The surface this nanobody covers is a mostly helical patch on a LexA repressor DNA-binding domain-containing protein from Enterobacteriaceae. Acidic and basic side chains lie there alongside methionine, phenylalanine and leucine.

Target sequence: MNSTSALTARQQEVLDMLADFQRRNGYPPTQKEVAQLMGAASPNAATDMLRKLEKKGAISLSKGVARGITINGIAKEDEAVSLLRAMVEGEAKSRDRAVAFLRARGAIA

Starting nanobody: QVQLQESGGGLVQSGGSLRLSCAASRNISSFFKMGWYRQAPGNQRELVASILGSGTINYVDSVKGRFTISRDIAENTVYLQMNSLNPEDTAVYYCKGILPERGEYNHYWGKGTQVTVSS

This is the structural model for those sequences.
């Protein structure tokens, strides 16, 4: 079990945006792009948020690398396990997500 | 340009329900993120619910289990179903979108719709 501290709602939102950017583009955002996604008035706000996420173990930051954000834990739980947990916990739209997952794999029509 | 138009606000009694709609002038599947924010008098604007292009949904803790964000691509509309409303939910509700354009991520806001929950 990784020792990730509980994230605030805002921290979790930013982490989810990082993950979605990476899924959409195939690479993590730069710090400038993080600022844009956050709607931050300055690059410092993005840097501060990223450091908070790193301190809590949600990401790792590589020095001197423009796209040096690594999202920890993304590979720790595959999508199938995440979907099963969502269904067990009764999250909204979990069945729709499961159907889409199965259709993408050809397991159902 | 990009326009977001909220509707569905109004006056409702405590315990009641409302459904907010946000109609977009751009295909909603193109947005990186769409969501609902609210602002009560004397408070800062706060996130209520958001949905990312991937389908990932986030809620602020105070609305979990009571509010549901959804989208209808065919109707080009994002919804917020608000159940079990209480007076603390009284606020102006804003639709927001983040749209990737020419390598930038641009933020767009609607004009807002008033939700008032009476006791």
């Amino acid at each position: 079990m990784n020792s990730t501290s509980a994230l605030t709602a805002r921290q979790q939102e930013v982490l989810d945006m990082l993950a979605d950017f990476q899924r959409r583009n195939g690479y993590p955002p730069t710090q400038k792009e993080v600022a844009q996604l956050m709607g931050a008035a300055s690059p410092n706000a993005a840097t501060d948020m990223l450091r908070k996420l790193e301190k809590k173990g949600a990401i790792s930051l590589s020095k001197g690398v423009a796209r040096g954000i690594t999202i920890n834990g993304i590979a720790k739980e595959d999508e199938a396990v995440s979907l099963l947990r969502a269904m067990v916990e009764g999250e909204a739209k979990s069945r729709d997500r499961a159907v889409a997952f199965l259709r993408a794999r050809g397991a159902i029509a | 340009q990009v326009q977001l138009q909220e509707s569905g606000g109004g006056l409702v009694q405590s315990g009641g329900s409302l459904r907010l709609s946000c109609a977009a002038s751009r295909n909603i599947s193109s947005f990186f993120k769409m969501g609902w924010y609210r602002q009560a008098p004397g408070n800062q604007r706060e996130l209520v619910a958001s949905i990312l292009g991937s389908g990932t949904i986030n809620y602020v803790d105070s609305v979990k289990g009571r509010f549901t964000i959804s989208r209808d691509i065919a109707e080009n509309t994002v919804y917020l179903q608000m159940n079990s409303l209480n007076p603390e939910d009284t606020a102006v509700y804003y639709c927001k979108g983040i749209l990737p354009e020419r390598g930038e991520y641009n933020h767009y806001w609607g004009k807002g719709t008033q939700v008032t929950v009476s006791s």

Every structure here, and every verdict on whether binding rises, falls or holds, comes from computation rather than measurement. Residues are numbered sequentially along each chain, not by an antibody scheme. Each step makes substitutions in the incumbent, the best binder so far, and is compared with it.

## Step 1: F32L/E104Q

If F32L/E104Q were made, would binding suffer?

Prediction: Yes, it would.

In CDR1, the binder's F32 lies against target M17, D20, F21, R24 and L37, while E104 in CDR3 hydrogen-bonds to target Q36. The variant cannot be placed reliably on the target. Leucine may fill the ring's space poorly, though either substitution could be responsible. Neither is kept.

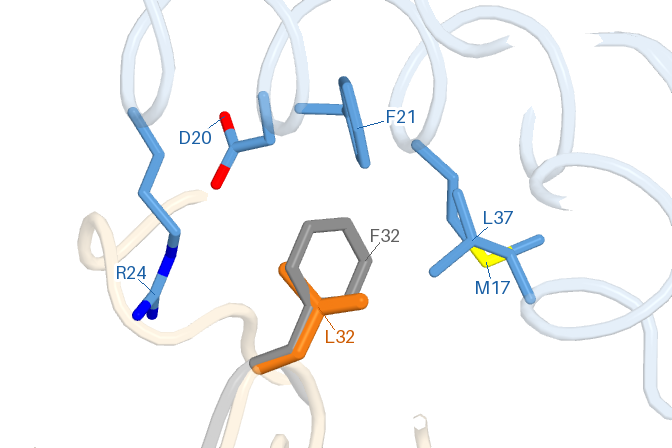
F32L overlaid on the earlier pose by target M17, F21 and L37, with the old side chain gray, the new one orange and target residues blue. Here and below, any dashes link polar atoms that lie close in one sampled model; some don't hold up in repeat predictions, and the text doesn't count them.

## Step 2: K33Y/E104T

Suppose K33Y/E104T were introduced. What would happen to binding?

Prediction: It would likely improve.

The binder's K33 forms a salt bridge with target E13 but sits near the like-charged R10. Tyrosine hydrogen-bonds to E13 and also reaches M17, plausibly gaining nonpolar contact while removing repulsion. T104 preserves the bond to target Q36, and the binder's L47, S50 and V60 gain contacts around target A9 and E13. The pair is carried forward.

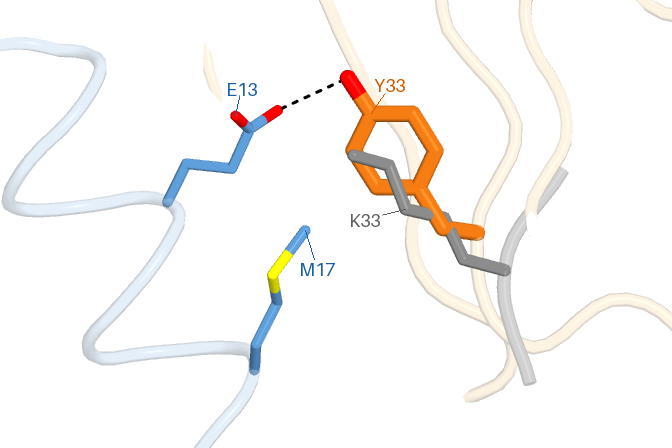
K33Y beside target E13 and M17.

## Step 3: P100E

Does P100E make this binder stickier?

Prediction: Yes, stickier.

The CDR3 proline has no lasting target contact. Glutamate only grazes target R24, but the binder's Y105 gains a backbone hydrogen bond to target Q36. Charge attraction or a freer loop may explain the gain. P100E joins the incumbent.

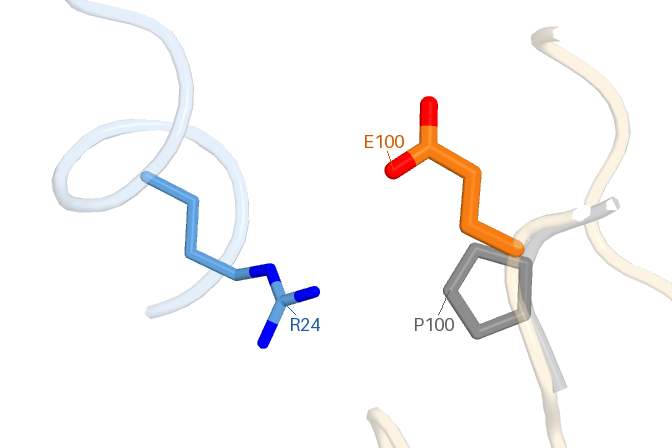
P100E near target R24.

## Step 4: N58R/Y105W

Does N58R/Y105W make this a better binder?

Prediction: No, a worse one.

In CDR2, arginine trades the binder's hydrogen bond to the target A9 backbone for a salt bridge with D16. W105 touches the same target residues as tyrosine: F21, Q36 and L37. Meanwhile, the binder's L47 and S50 lose their hold around target A9 and E13, which may outweigh the new bridge. The incumbent stays.

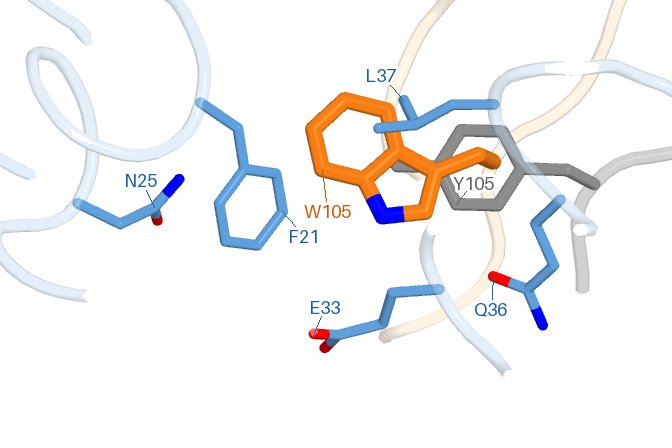
Y105W among target F21, Q36 and L37.

## Step 5: G53D/N58R

How would you rate G53D/N58R as a modification?

Prediction: Harmful to binding, most likely.

The binder's R58 again pairs with target D16. Its D53, replacing a glycine that skims target D20, bridges to R24 but brings negative charge close to D20. Binder Y37 gains a bond to target E13, while binder L47, S50 and L52 lose contacts. Repulsion and those losses may cancel the benefit of the bridges. The pair is not adopted.

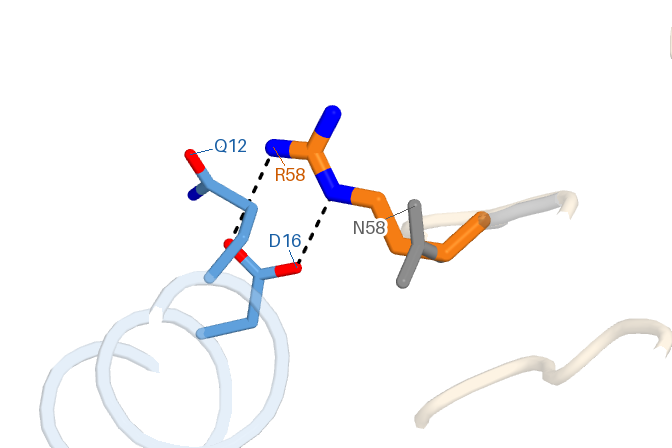
N58R near target Q12 and D16, with the old binder overlaid on the new pose.

## Step 6: L52P/G53D/N58R/H107N

Which word fits the L52P/G53D/N58R/H107N variant's binding: stronger or weaker?

Prediction: Stronger.

The pose shifts. The binder's L52 spans target D16, M17 and D20, whereas proline touches only D20. D53 now bridges to target R24 without crowding D20, and R58 pairs with both D16 and D20, despite the nearby target R23. N107 keeps just the Q36 part of histidine's bonding to the target backbone.

Binder Y33 leaves target E13, which framework Y37 takes up, and binder I98 meets target M17 as F32 leaves it. Compared with step 5, L52P, H107N or both seem to let the charged pair settle into a better arrangement. All four are carried forward.

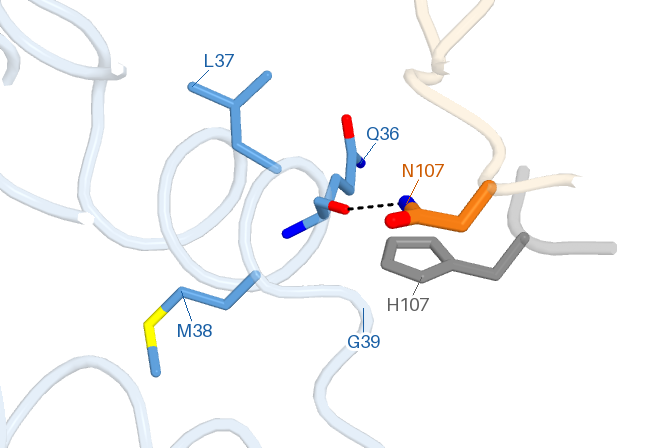
H107N beside target Q36, L37, M38 and G39.

## Step 7: N107T

If N107T were made, would binding suffer?

Prediction: Yes, binding would suffer.

The binder's N107 hydrogen-bonds to the backbone of target Q36. Threonine merely brushes Q36 and G39, probably because its shorter, branched side chain cannot reach to make that bond. Asparagine stays.

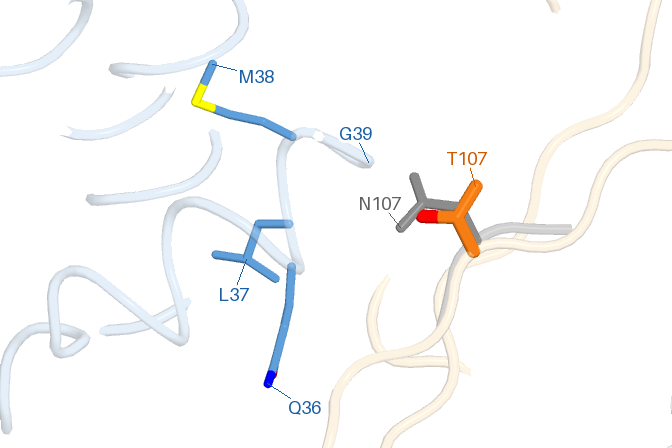
N107T next to target Q36 and G39.

## Step 8: P52L/D53S/T56S/R58N

Suppose P52L/D53S/T56S/R58N were introduced. What would happen to binding?

Prediction: It would probably weaken greatly.

The pose moves again. The binder's L52 regains its broad contact, S53 hydrogen-bonds to target D20 and R24, N58 bonds to target D16, and position 56 remains marginal. But the CDR2 salt bridges vanish, as does binder I98's contact with target M17. Neutral hydrogen bonds appear a poor replacement for paired charges here. The incumbent stands.

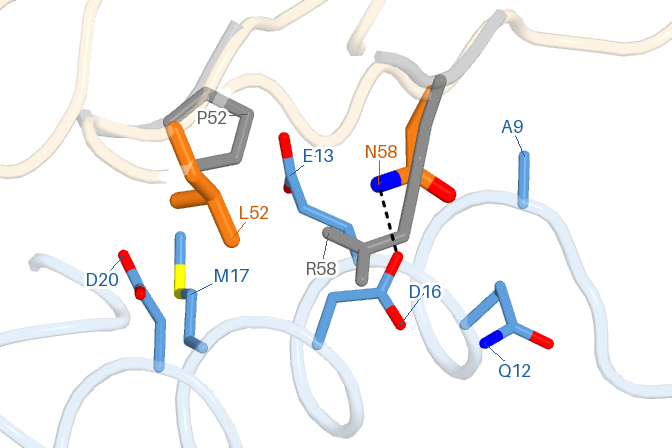
R58N and P52L near target E13, D16, M17 and D20, with the old binder overlaid on the new pose.

## Step 9: F32K/I98S

Does F32K/I98S make this binder stickier?

Prediction: No, far less sticky.

The binder's F32 and I98 together cover target M17, F21 and L37. With lysine and serine, no dependable binding arrangement emerges. Charged and small polar side chains presumably suit this greasy patch badly. Both are dropped.

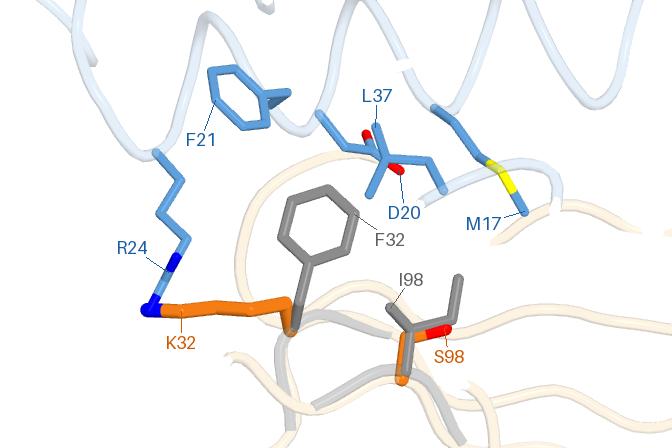
F32K and I98S overlaid on the earlier pose by target M17, F21 and L37.

## Step 10: F32Y/Y33R

Does F32Y/Y33R make this a better binder?

Prediction: No, a much worse one.

The binder's Y32 keeps most of phenylalanine's contacts and adds hydrogen bonding to the target backbone at M17 and F21. R33 still touches target M17 and gains a salt bridge with D20. However, the pose shifts, and binder P52 and R58 lose D20. The new arginine may displace an existing partner instead of adding to it. Neither substitution is kept.

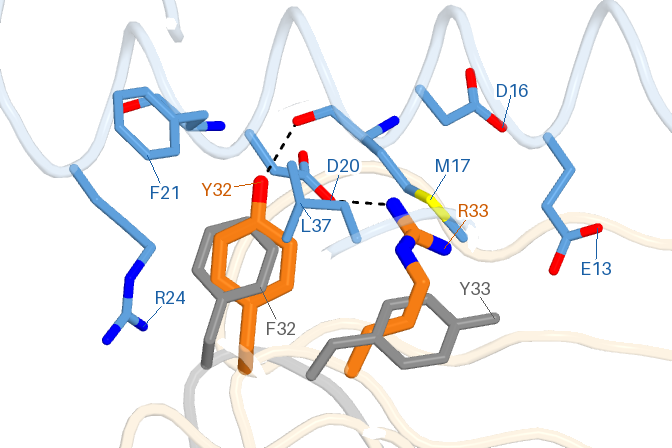
F32Y and Y33R among target M17, D20, F21, R24 and L37.

## Step 11: F32L/P52E/R58K/Y105R

How would you rate F32L/P52E/R58K/Y105R?

Prediction: Very harmful to binding, most likely.

The binder gives up both rings that meet target F21 and L37, gains an acid at a position facing target D20, and swaps its bridging arginine for lysine. The modelled placement is too uncertain to yield contacts, and blame cannot be divided. The incumbent remains.

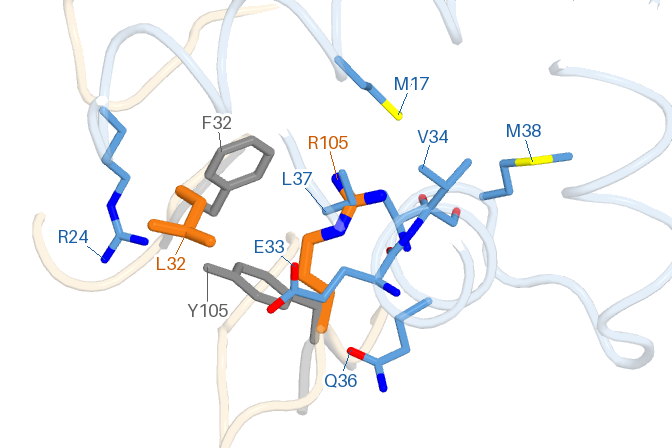
Y105R and F32L overlaid on the earlier pose near target M17, R24, Q36 and L37.

## Step 12: E100W/Y105M

Is the E100W/Y105M variant's binding stronger or weaker?

Prediction: Much weaker.

Tryptophan removes the binder's negative charge near target R24. Methionine removes a ring lying against target F21 and L37, along with tyrosine's hydrogen bond to R24. Either could explain why the variant finds no convincing fit. Both are set aside.

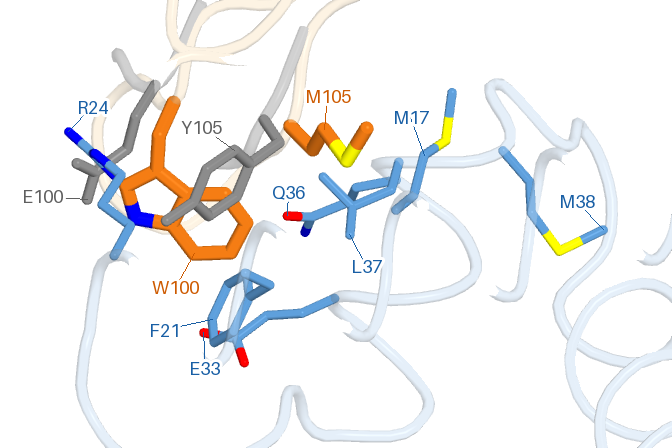
Y105M and E100W overlaid on the earlier pose near target F21, R24, Q36 and L37.

## Step 13: T104V

If T104V were made, would binding suffer?

Prediction: No, it would hold about steady.

The binder's T104 rests against target Q36. The similarly shaped valine only grazes it, and binder Y105 also loosens its contact there. Threonine's hydroxyl seems dispensable, but with no gain the incumbent keeps it.

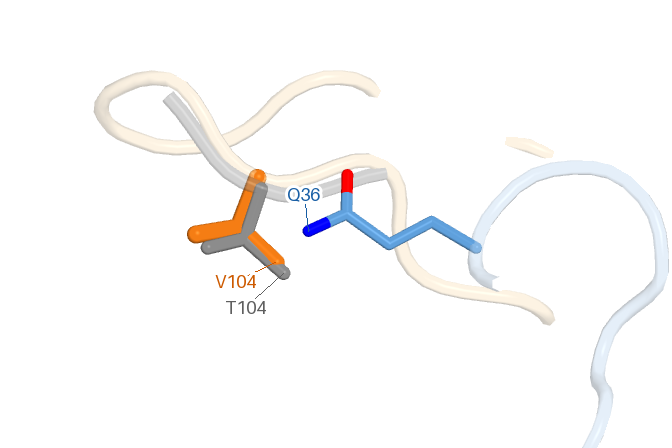
T104V beside target Q36.

## Step 14: T104R/N107Y

Suppose T104R/N107Y were introduced. What would happen to binding?

Prediction: It would probably weaken sharply.

Both binder positions meet target Q36, with N107 bonding to its backbone. The variant's position on the target becomes uncertain, perhaps because the larger side chains crowd this edge. Neither is adopted.

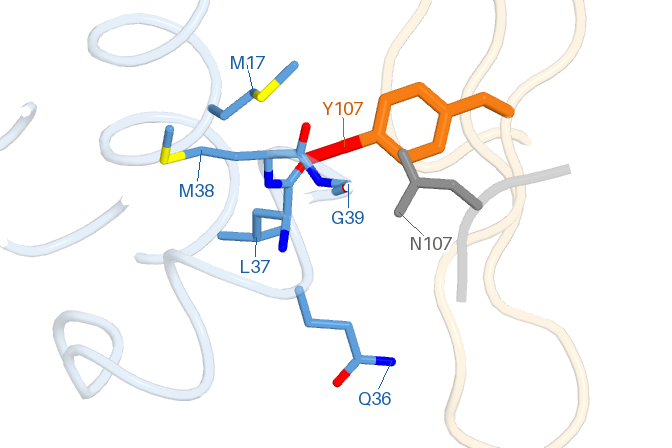
N107Y near target Q36, L37, M38 and G39.

## Step 15: S54W/E100D

Does S54W/E100D make this binder stickier?

Prediction: No, much less sticky.

The binder's S54 lightly touches target R23 and R24, and E100 grazes R24. No trustworthy complex emerges for the variant. Tryptophan may be too bulky or aspartate too short, but the earlier light contacts do not settle which. The incumbent is unchanged.

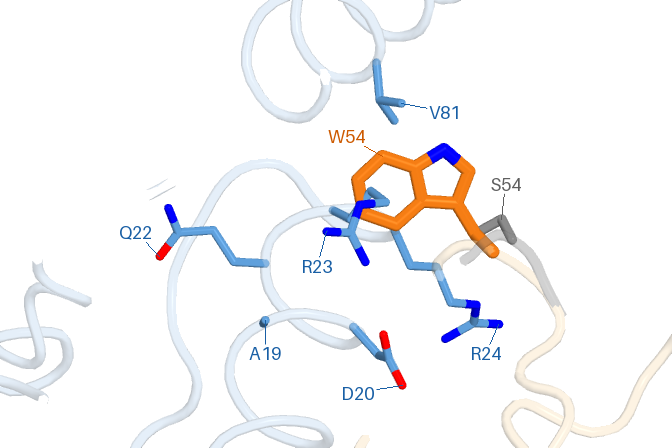
S54W overlaid on the earlier pose near target D20, R23 and R24.

## Step 16: I57T/T104V

Does I57T/T104V make this a better binder?

Prediction: Yes, it does.

Binder position 57, in CDR2, has no persistent target contact as either isoleucine or threonine. V104 again loosens contact with target Q36. Since T104V alone is neutral, the gain points to I57T or the combination, though the contacts do not explain it. Both are carried forward.

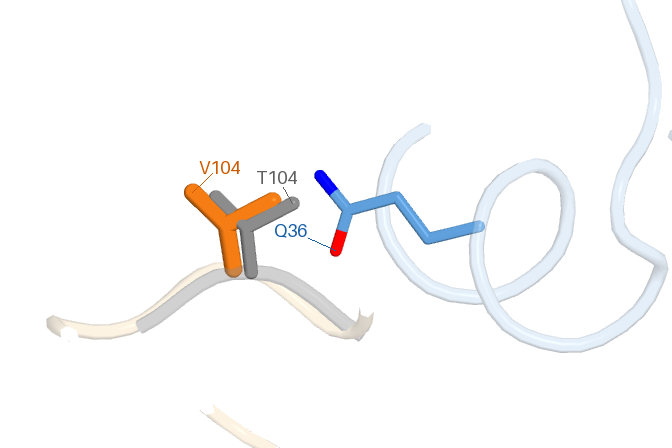
T104V next to target Q36.

## Step 17: F32K/P52H

How would you rate F32K/P52H?

Prediction: Strongly harmful to binding, most likely.

Lysine replaces the binder's ring against target F21 and L37, and histidine replaces the compact proline against target D20. The variant has no well-defined placement. Losing the ring is a plausible cause, although histidine could also disturb CDR2. Both are discarded.

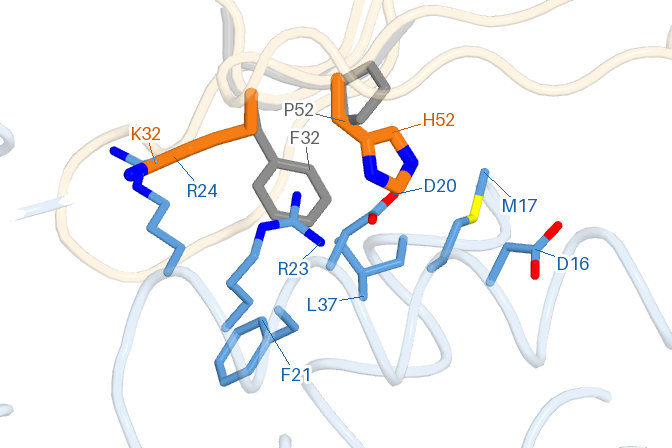
F32K and P52H overlaid on the earlier pose by target D20, F21, R24 and L37.

## Step 18: S54D/R58N

Which describes the S54D/R58N variant's binding: stronger or weaker?

Prediction: Weaker by far.

The binder's D54 turns a glancing contact with target R23 into a salt bridge. N58, however, scarcely reaches target D16 and loses arginine's bridges to D16 and D20. The new pairing apparently cannot repay that loss. The incumbent stays.

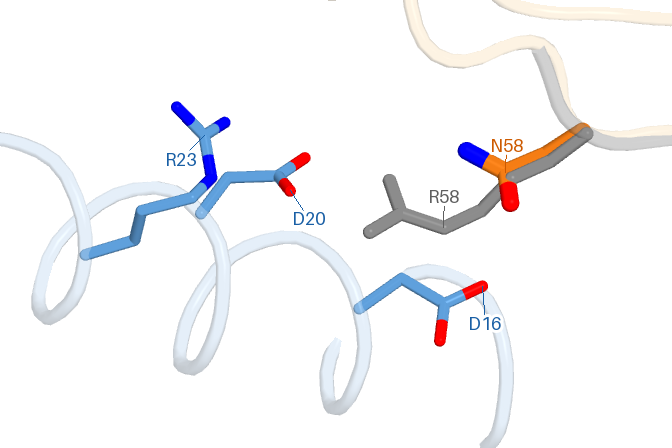
R58N near target D16, D20 and R23.

## Step 19: D53E

If D53E were made, would binding suffer?

Prediction: No, it would stay about the same.

Glutamate preserves the binder's salt bridge with target R24 and also lies against that side chain. Charge seems to matter more than length here. Aspartate is retained.

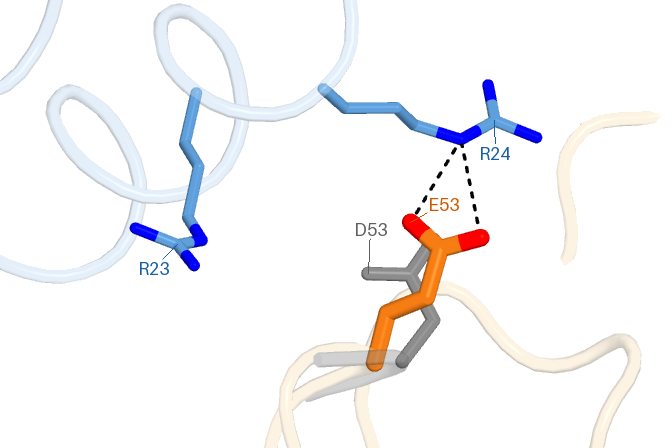
D53E beside target R23 and R24.

## What this target wants

The best design is the incumbent from step 16, carrying K33Y/L52P/G53D/I57T/N58R/P100E/E104V/H107N. It is predicted to bind far better than the starting nanobody, with a confidently modelled interface.

Final sequence: QVQLQESGGGLVQSGGSLRLSCAASRNISSFFYMGWYRQAPGNQRELVASIPDSGTTRYVDSVKGRFTISRDIAENTVYLQMNSLNPEDTAVYYCKGILEERGVYNNYWGKGTQVTVSS

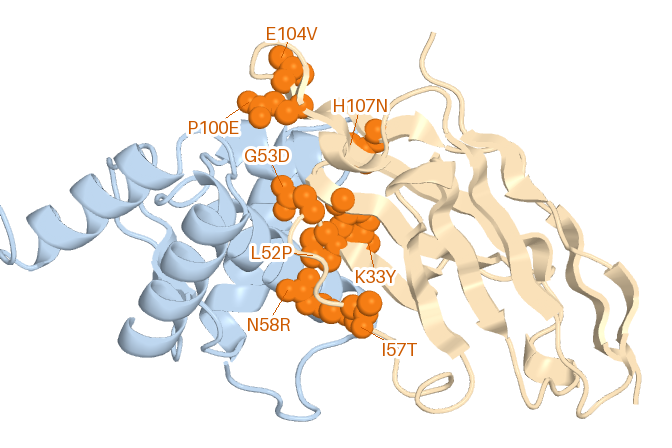
The final complex, with the target pale blue, the binder pale orange and side chains that differ from the start as orange spheres.

The predictions favor nonpolar cover for target M17, F21 and L37, supplied by the binder's F32, Y33, I98 and Y105. Every variant that replaces F32 or Y105 fares worse, though each carries other substitutions too.

Around that patch, they favor complementary charges: binder R58 against target D16 and D20, and acids at binder positions 53 and 100 against target R24. Either acid serves at 53. The CDR2 charges pay off in the design that also has P52 and N107, and not on their own.

At the edges, the predictions favor hydrogen bonds from binder Y37 to target E13, from binder Y105 to target N25 and Q36, and from binder N107 to the Q36 backbone. Binder position 104 accepts threonine or valine.

They argue against lysine or serine over the nonpolar patch, threonine at binder position 107 and, less certainly, bulky side chains at binder positions 54, 100, 104 and 107. They also caution against new salt bridges that come at the cost of established contacts.